Swapping side chains on a nanobody against a phage protein

The target is a phage protein of the N4 Gp49/phage Sf6 gene 66 family, from Gammaproteobacteria.

Target sequence: MTERVTQEHLESIITDKKFHRLTETLTICVLTLRNGFTVTGESACVSPATYNQEIGERIAFENAFNKLWQLEGYVLKNKLAGF

Starting nanobody, numbered sequentially along the chain: QVQLQESGGGLVQAGGSLRLSCAASERSTDITLVGWFRQGPGKEREFAAAIFRNFGDTYYADSVKGRFTISRDNDKNTVYLQMNSLKPDDTAVYYCAAFSQNYDGNIFTEGAYDYWGQGTQVTVSS

Structure prediction before any mutation:
């Protein structure tokens, strides 16, 4: 049993990753976890002229992934405390 | 609030190397991207390099590609800029900047970044 959350663990619990361009300037990443829970991350730019799909998707994914650290940190704390 | 502190600047001969560090004052789960900008004498501040926090994807300005390497140590909340084969034109104040989840724009422009360090001077002599 590990005493900390690792990036390898967080990667292993993602079962689906989808991107949606909701406007000319807004991209959303939706991650589905293996227990069915979902998290989202977003990326936006000031105007369509500065839009870059590759960078926008990277930002959105990184923002969604950032939420997993806190979620799995909470889960680990519960396990160590006997919950 | 994240506070950023650069270090590692100094005077170096052309062809030499320096390693800059950018340390964050506190952990933030909201930081997505950390970058370096530089401002040479009489010039506008320009993008140099950036690295994504979790997966480490990197981006470089054409003027530094192949000579500069950006890296990070998430356990220390620190980003590094290794500068090799330095040229007099690399003389500048180097600023560390961080981008979070804020709605903004192009990662190559200073307007995209929410947090800034105070800068560290790099001087490359001929």
């Amino acid at each position: 049993m590990t005493e900390r959350v690792t990036q390898e663990h967080l990667e292993s619990i993602i079962t689906d990753k989808k991107f949606h361009r909701l406007t000319e300037t807004l991209t959303i990443c939706v991650l589905t976890l293996r227990n069915g829970f979902t998290v989202t991350g977003e990326s936006a730019c000031v105007s369509p002229a500065t839009y870059n799909q590759e960078i926008g998707e990277r930002i959105a994914f990184e923002n969604a992934f950032n939420k997993l650290w806190q979620l799995e940190g909470y889960v680990l704390k519960n396990k160590l405390a006997g919950f | 609030q994240v506070q950023l502190q650069e270090s590692g600047g100094g005077l170096v001969q052309a062809g030499g190397s320096l390693r800059l560090s950018c340390a964050a004052s506190e952990r933030s789960t909201d930081i997505t991207l950390v970058g370096w900008f530089r401002q040479g004498p009489g010039k506008e501040r320009e993008f140099a390099a950036a690295i994504f926090r979790n997966f480490g994807d990197t981006y470089y300005a054409d003027s530094v590609k192949g000579r500069f390497t950006i890296s990070r140590d998430n356990d220390k909340n620190t980003v590094y800029l290794q500068m090799n084969s330095l040229k007099p034109d690399d003389t500048a104040v180097y600023y560390c900047a961080a981008f979070s989840q804020n709605y903004d724009g192009n990662i190559f422009t200073e307007g995209a970044y929410d947090y800034w360090g105070q800068g560290t001077q790099v001087t490359v002599s001929s």

Nothing here was measured in a lab; every structure and every effect of a swap is a computed prediction.

What does N54F+Y103F do to the nanobody? In CDR2, N54 hydrogen-bonds through its side chain to target E62, N66 and W69, while Y103 in CDR3 touches target A44. The variant is predicted to bind more weakly and is dropped. F103 also reaches target E42, but F54, lacking polar side-chain atoms, can only lean against the three former partners. Losing those bonds is a likely cost.

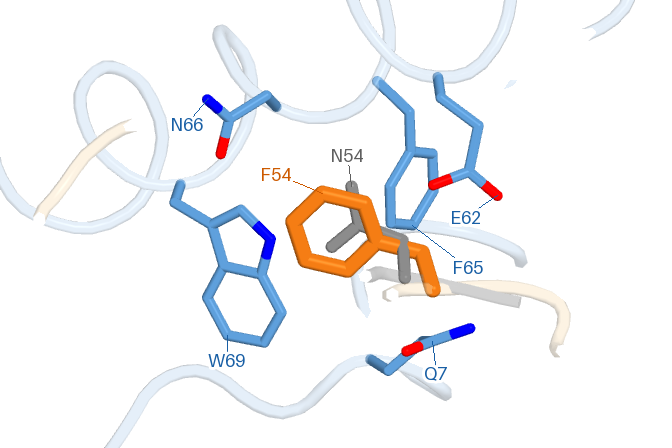
N54F near target Q7, E62, F65, N66 and W69, with the old side chain gray, the new one orange and target residues blue. Each close-up shows one of several predicted models, with close polar atoms joined by dashes; only those that persist from model to model count as bonds in the text.

How does F52M+F55S fare in CDR2? F52 lies against target R58, I59 and E62, and F55 against target E11, F61 and F65. Computed binding goes down, so the parent sequence stays. M52 keeps the same neighbors, but the pose shifts, and S55 loses target E11 and F65 while adding a bond to E62. A small hydroxyl probably cannot replace a ring among aromatic neighbors.

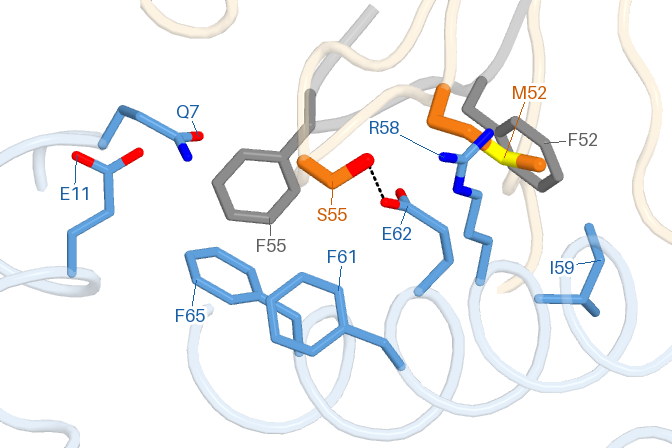
F52M+F55S with target Q7, E11, R58, I59, F61, E62 and F65.

What about N102S+Y103T in CDR3? N102 has no consistent partner, and Y103 touches target A44. This pair scores above the parent sequence and takes its place. S102 makes a backbone hydrogen bond to target N63, while T103 meets target E42 and S43 and pairs backbone to backbone with A44. Threonine favors extended conformations, which may suit this target strand, though either swap could contribute.

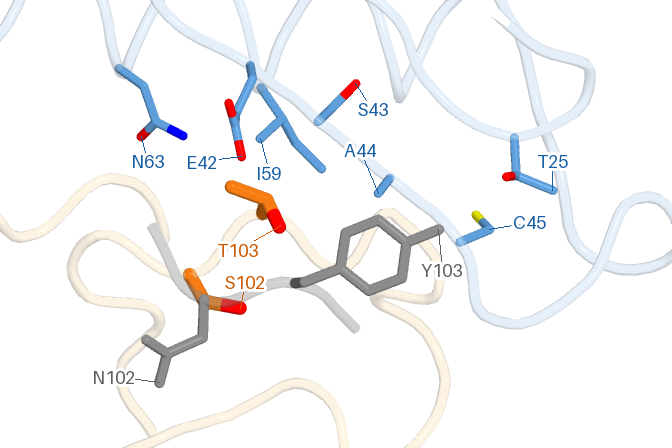
N102S+Y103T with target E42, S43, A44 and N63.

What happens with F52L+S102L? F52 rests against target R58, I59 and E62, and S102 has its backbone bond to target N63. The calculation disfavors the pair, and it is discarded. L52 no longer reaches target I59, and L102 holds no lasting contact. Both leucines apparently add less than they take away.

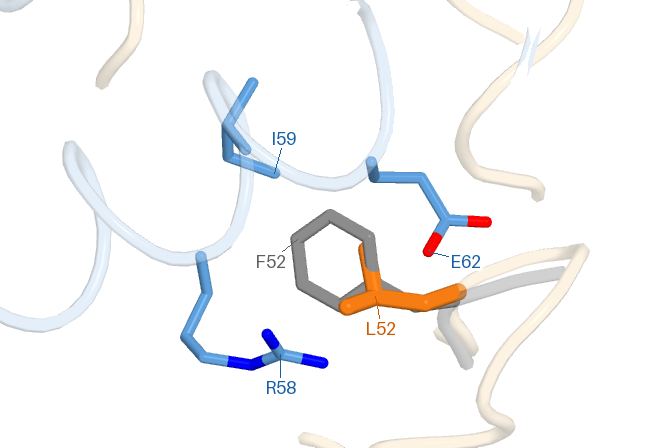
F52L with target R58, I59 and E62.

Where does R53S+G105T lead? R53 in CDR2 has no regular partner, and G105 in CDR3 shares a backbone bond with target A44. The variant is predicted to bind more tightly and becomes the parent sequence. S53 only grazes target E62. T105 keeps the backbone bond, adds another from its hydroxyl to the A44 backbone, and nestles against target S43, A44 and I59. It plausibly fills space that glycine left empty, although R53S is not tested separately.

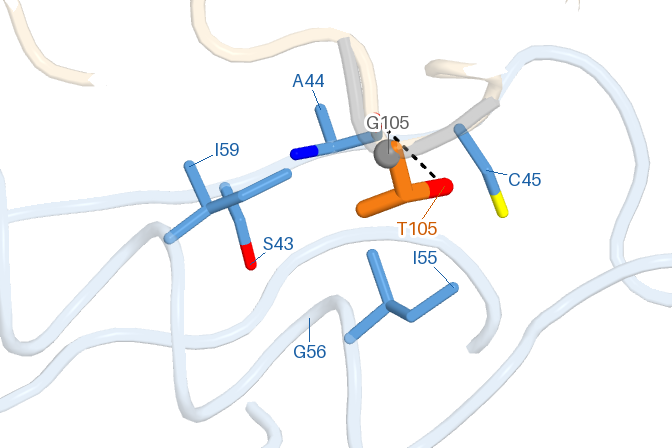
G105T with target S43, A44 and I59.

What follows from F52I+N54M? F52 covers target R58, I59 and E62, and N54 bonds to target E62, N66 and W69. Computed binding falls sharply, and the pair is set aside. The prediction finds no reliable placement for the nanobody, so there are no new contacts to read. Removing a ring and a polar anchor together may leave CDR2 too little to hold on with.

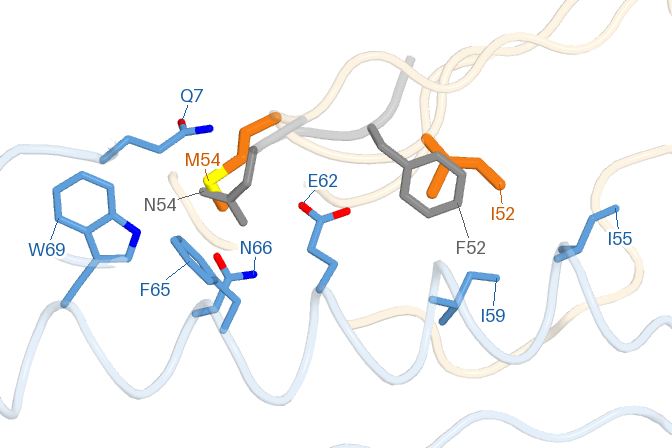
F52I+N54M with target I59, E62, F65, N66 and W69.

How does the interface respond to T32V+F55L? T32 in CDR1 now hydrogen-bonds to target N63 and N66, and F55 contacts target E11, F61 and F65. This variant scores below the parent sequence, which is retained. V32 touches target I59 and E62 but has no hydroxyl for the old bonds. L55 keeps target F61, trading E11 and F65 for R58 and E62, and binder T103 loses its hold on the strand. The missing hydroxyl and ring may both matter.

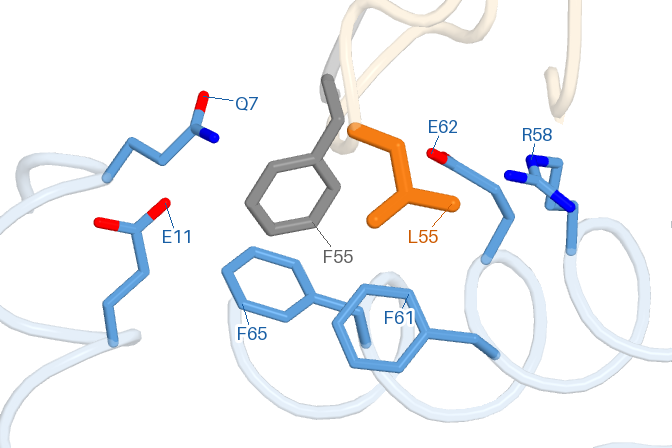
F55L with target E11, R58, F61, E62 and F65.

What is the effect of F52M+I107L? F52 sits against target R58, I59 and E62, and I107 in CDR3 against target I55. Predicted binding weakens, so neither swap is kept. L107 still meets target I55, but M52 misses I59, and binder T32 loses its bond to target N66. A flexible chain may cover this helix less well than a flat ring.

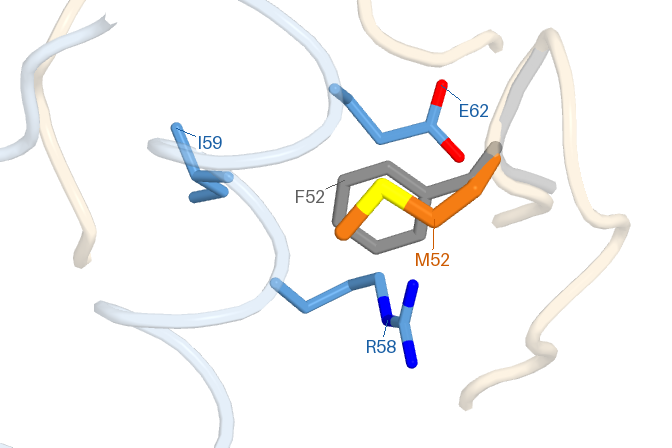
F52M with target R58, I59 and E62.

What does I31H+N54D change? I31 in CDR1 makes a backbone bond to target N66, and N54 has its bonds to target E62, N66 and W69. The calculation strongly disfavors this pair, and the parent sequence stands. H31 only brushes target N66. D54 keeps just a backbone bond to target Q7 and sets a negative charge beside E62. Aspartate has nearly the shape of asparagine but no side-chain hydrogen to donate, so repulsion probably replaces attraction.

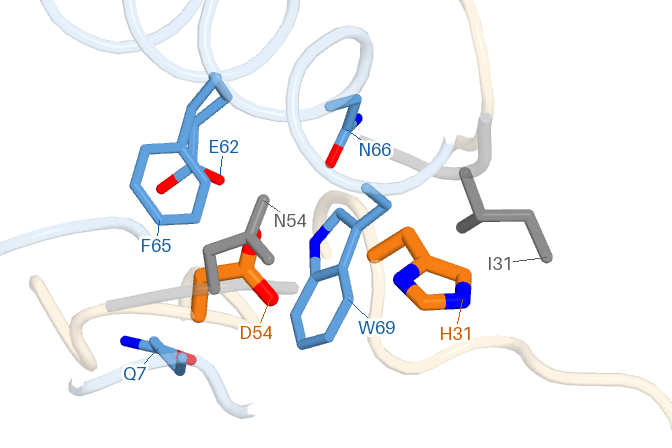
I31H+N54D with target Q7, E62, F65, N66 and W69.

How does F52M+I107T compare? Again F52 starts against target R58, I59 and E62, and I107 against target I55. It scores far below the parent sequence and is dropped. M52 keeps all three neighbors, but T107 touches target I59 instead of I55, and binder Y59 loses I55 too. This round differs from F52M+I107L only at 107, so the steeper fall suggests that position prefers a larger, nonpolar side chain.

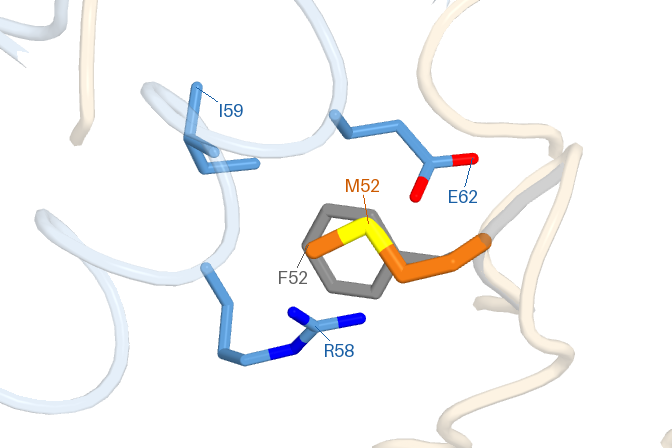
F52M with target R58, I59 and E62.

What comes of I31L+N54Q? The backbone of I31 bonds to target N66, and the amide of N54 to target E62, N66 and W69. Much weaker binding is predicted, and the swaps are not carried forward. L31 has no dependable contact. Q54 still bonds to target N66 and W69 but loses E62, and binder T32 loses both its hydrogen bonds. One extra carbon may be enough to upset a closely spaced network.

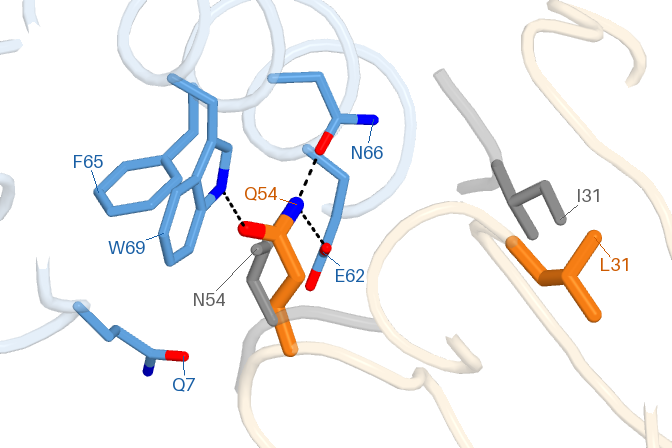
I31L+N54Q with target Q7, E62, F65, N66 and W69.

What does the calculation make of I31P+D57E? I31 has its backbone bond to target N66, and D57 in CDR2 forms a salt bridge with target R58. Computed binding drops, leaving the parent sequence in place. P31, which has no backbone NH, loses its contact. E57 still touches target R58 but loses the bridge and comes near the negative target E54. The longer acid probably puts its charge in the wrong spot.

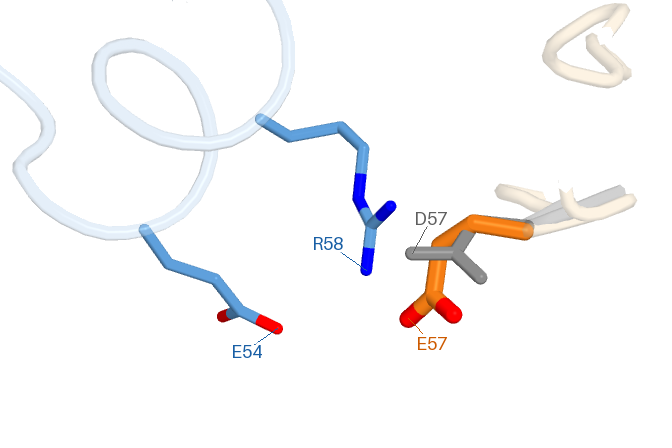
D57E with target E54 and R58.

How does T29H+S100A turn out? T29 in CDR1 now touches target W69, and S100 in CDR3 has no persistent contact. The pair is favored by the calculation and becomes the parent sequence. H29 lies against target W69 and adds a backbone bond to N66, though binder D57 now sits near the like-charged target E62. Histidine's ring may suit the tryptophan. A100 still has no partner, so contacts cannot reveal its share.

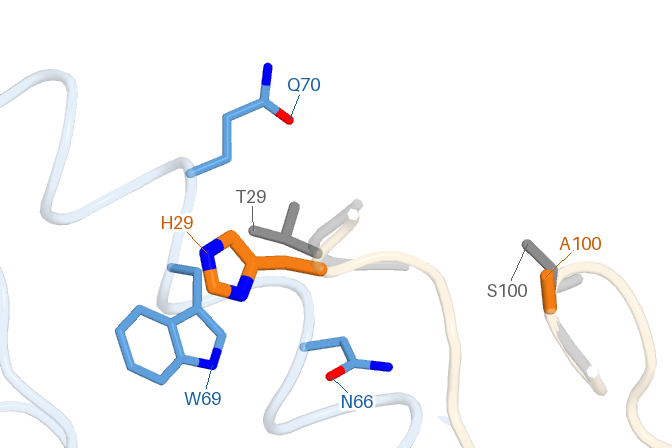
T29H+S100A with target N66, W69 and Q70.

What about S28N+F99M? S28 in CDR1 has no stable partner, and F99 in CDR3 touches target I59. Computed binding is essentially unchanged, and the parent sequence is kept. N28 also lacks a partner, while M99 maintains the contact with target I59. Position 99 may simply need nonpolar bulk.

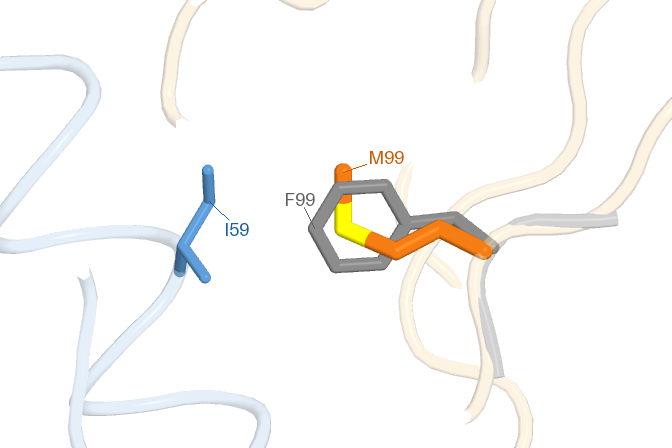
F99M with target I59.

What happens with N54Y+F99M? N54 bonds to target E62, N66 and W69, and F99 meets target I59. The variant is predicted to bind far more weakly and is discarded. M99 keeps its contact, and Y54 touches more of the target and still bonds to N66 and W69. However, its side chain makes no bond to target E62, and binder I31 loses N66. Since F99M was tolerated alongside S28N, the bulky tyrosine is the likelier cause.

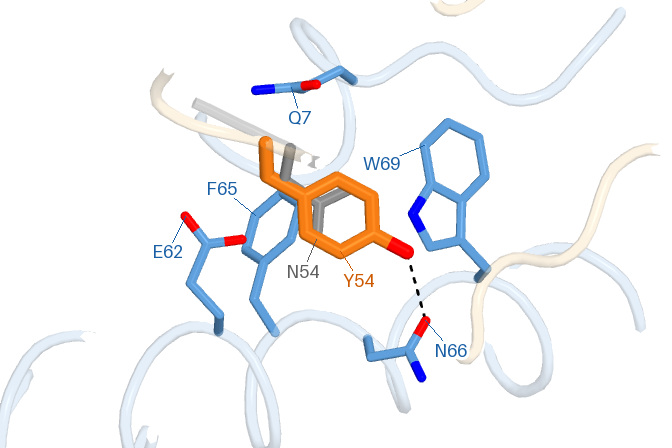
N54Y with target Q7, E62, F65, N66 and W69.

And N54Y+F55S? N54 holds its three side-chain bonds, and F55 lies against target E11, F61 and F65. The pair scores below the parent sequence and is not adopted. Y54 gives up those bonds, settles against target E11, F61 and F65, and hydrogen-bonds to E11, while S55 bonds to target E62. The tyrosine seems to occupy the space F55 vacates, which may explain the milder loss than with N54Y+F99M.

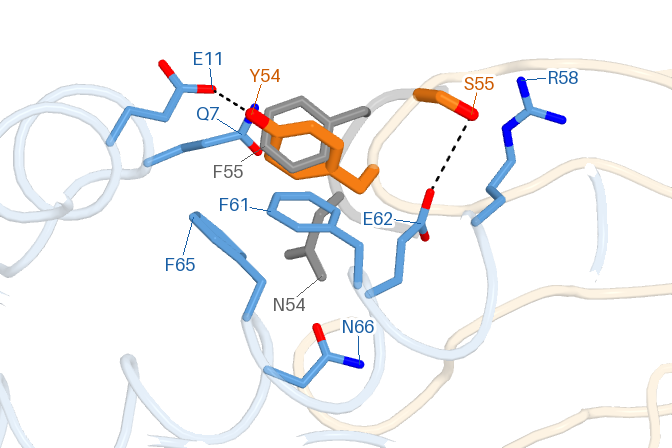
N54Y+F55S with target Q7, E11, F61, E62, F65 and N66.

The best design carries T29H+R53S+S100A+N102S+Y103T+G105T. It is predicted to bind far more tightly than the starting nanobody, with a confidently modelled interface.

Its sequence: QVQLQESGGGLVQAGGSLRLSCAASERSHDITLVGWFRQGPGKEREFAAAIFSNFGDTYYADSVKGRFTISRDNDKNTVYLQMNSLKPDDTAVYYCAAFAQSTDTNIFTEGAYDYWGQGTQVTVSS

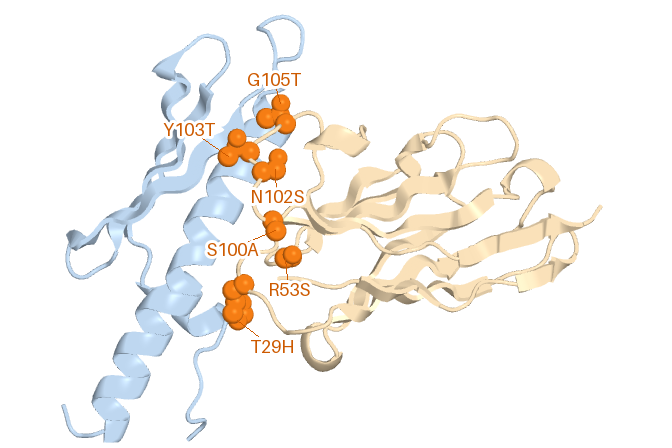
The whole final complex, with the target pale blue, the binder pale orange and side chains that differ from the start as orange spheres.

What does this target want from a binder? Because swaps came in pairs, single-position preferences are inferences. The predictions favor asparagine at binder 54, bonding to target E62, N66 and W69; no replacement reproduces its side-chain bond to E62. They favor phenylalanines on either side, at 52 over target R58, I59 and E62 and at 55 against target F61 and F65, plus a short acid at 57 for target R58.

In CDR1, the calculation favors H29 beside target W69, I31 with its backbone bond to N66, and the T32 hydroxyl for target N63 and N66. In CDR3, it favors threonines at 103 and 105 along the target strand at E42 to A44, and nonpolar bulk at 99 for target I59. Binder I107, F108 and Y59 cover target I55.

The predictions argue against a charged, longer or bulkier residue at binder 54, removing the rings at 52 and 55, replacing I31, lengthening the acid at 57, and putting a small polar residue at 107. Extra contacts do not appear to compensate for disturbing the hydrogen bonds around target E62 and N66.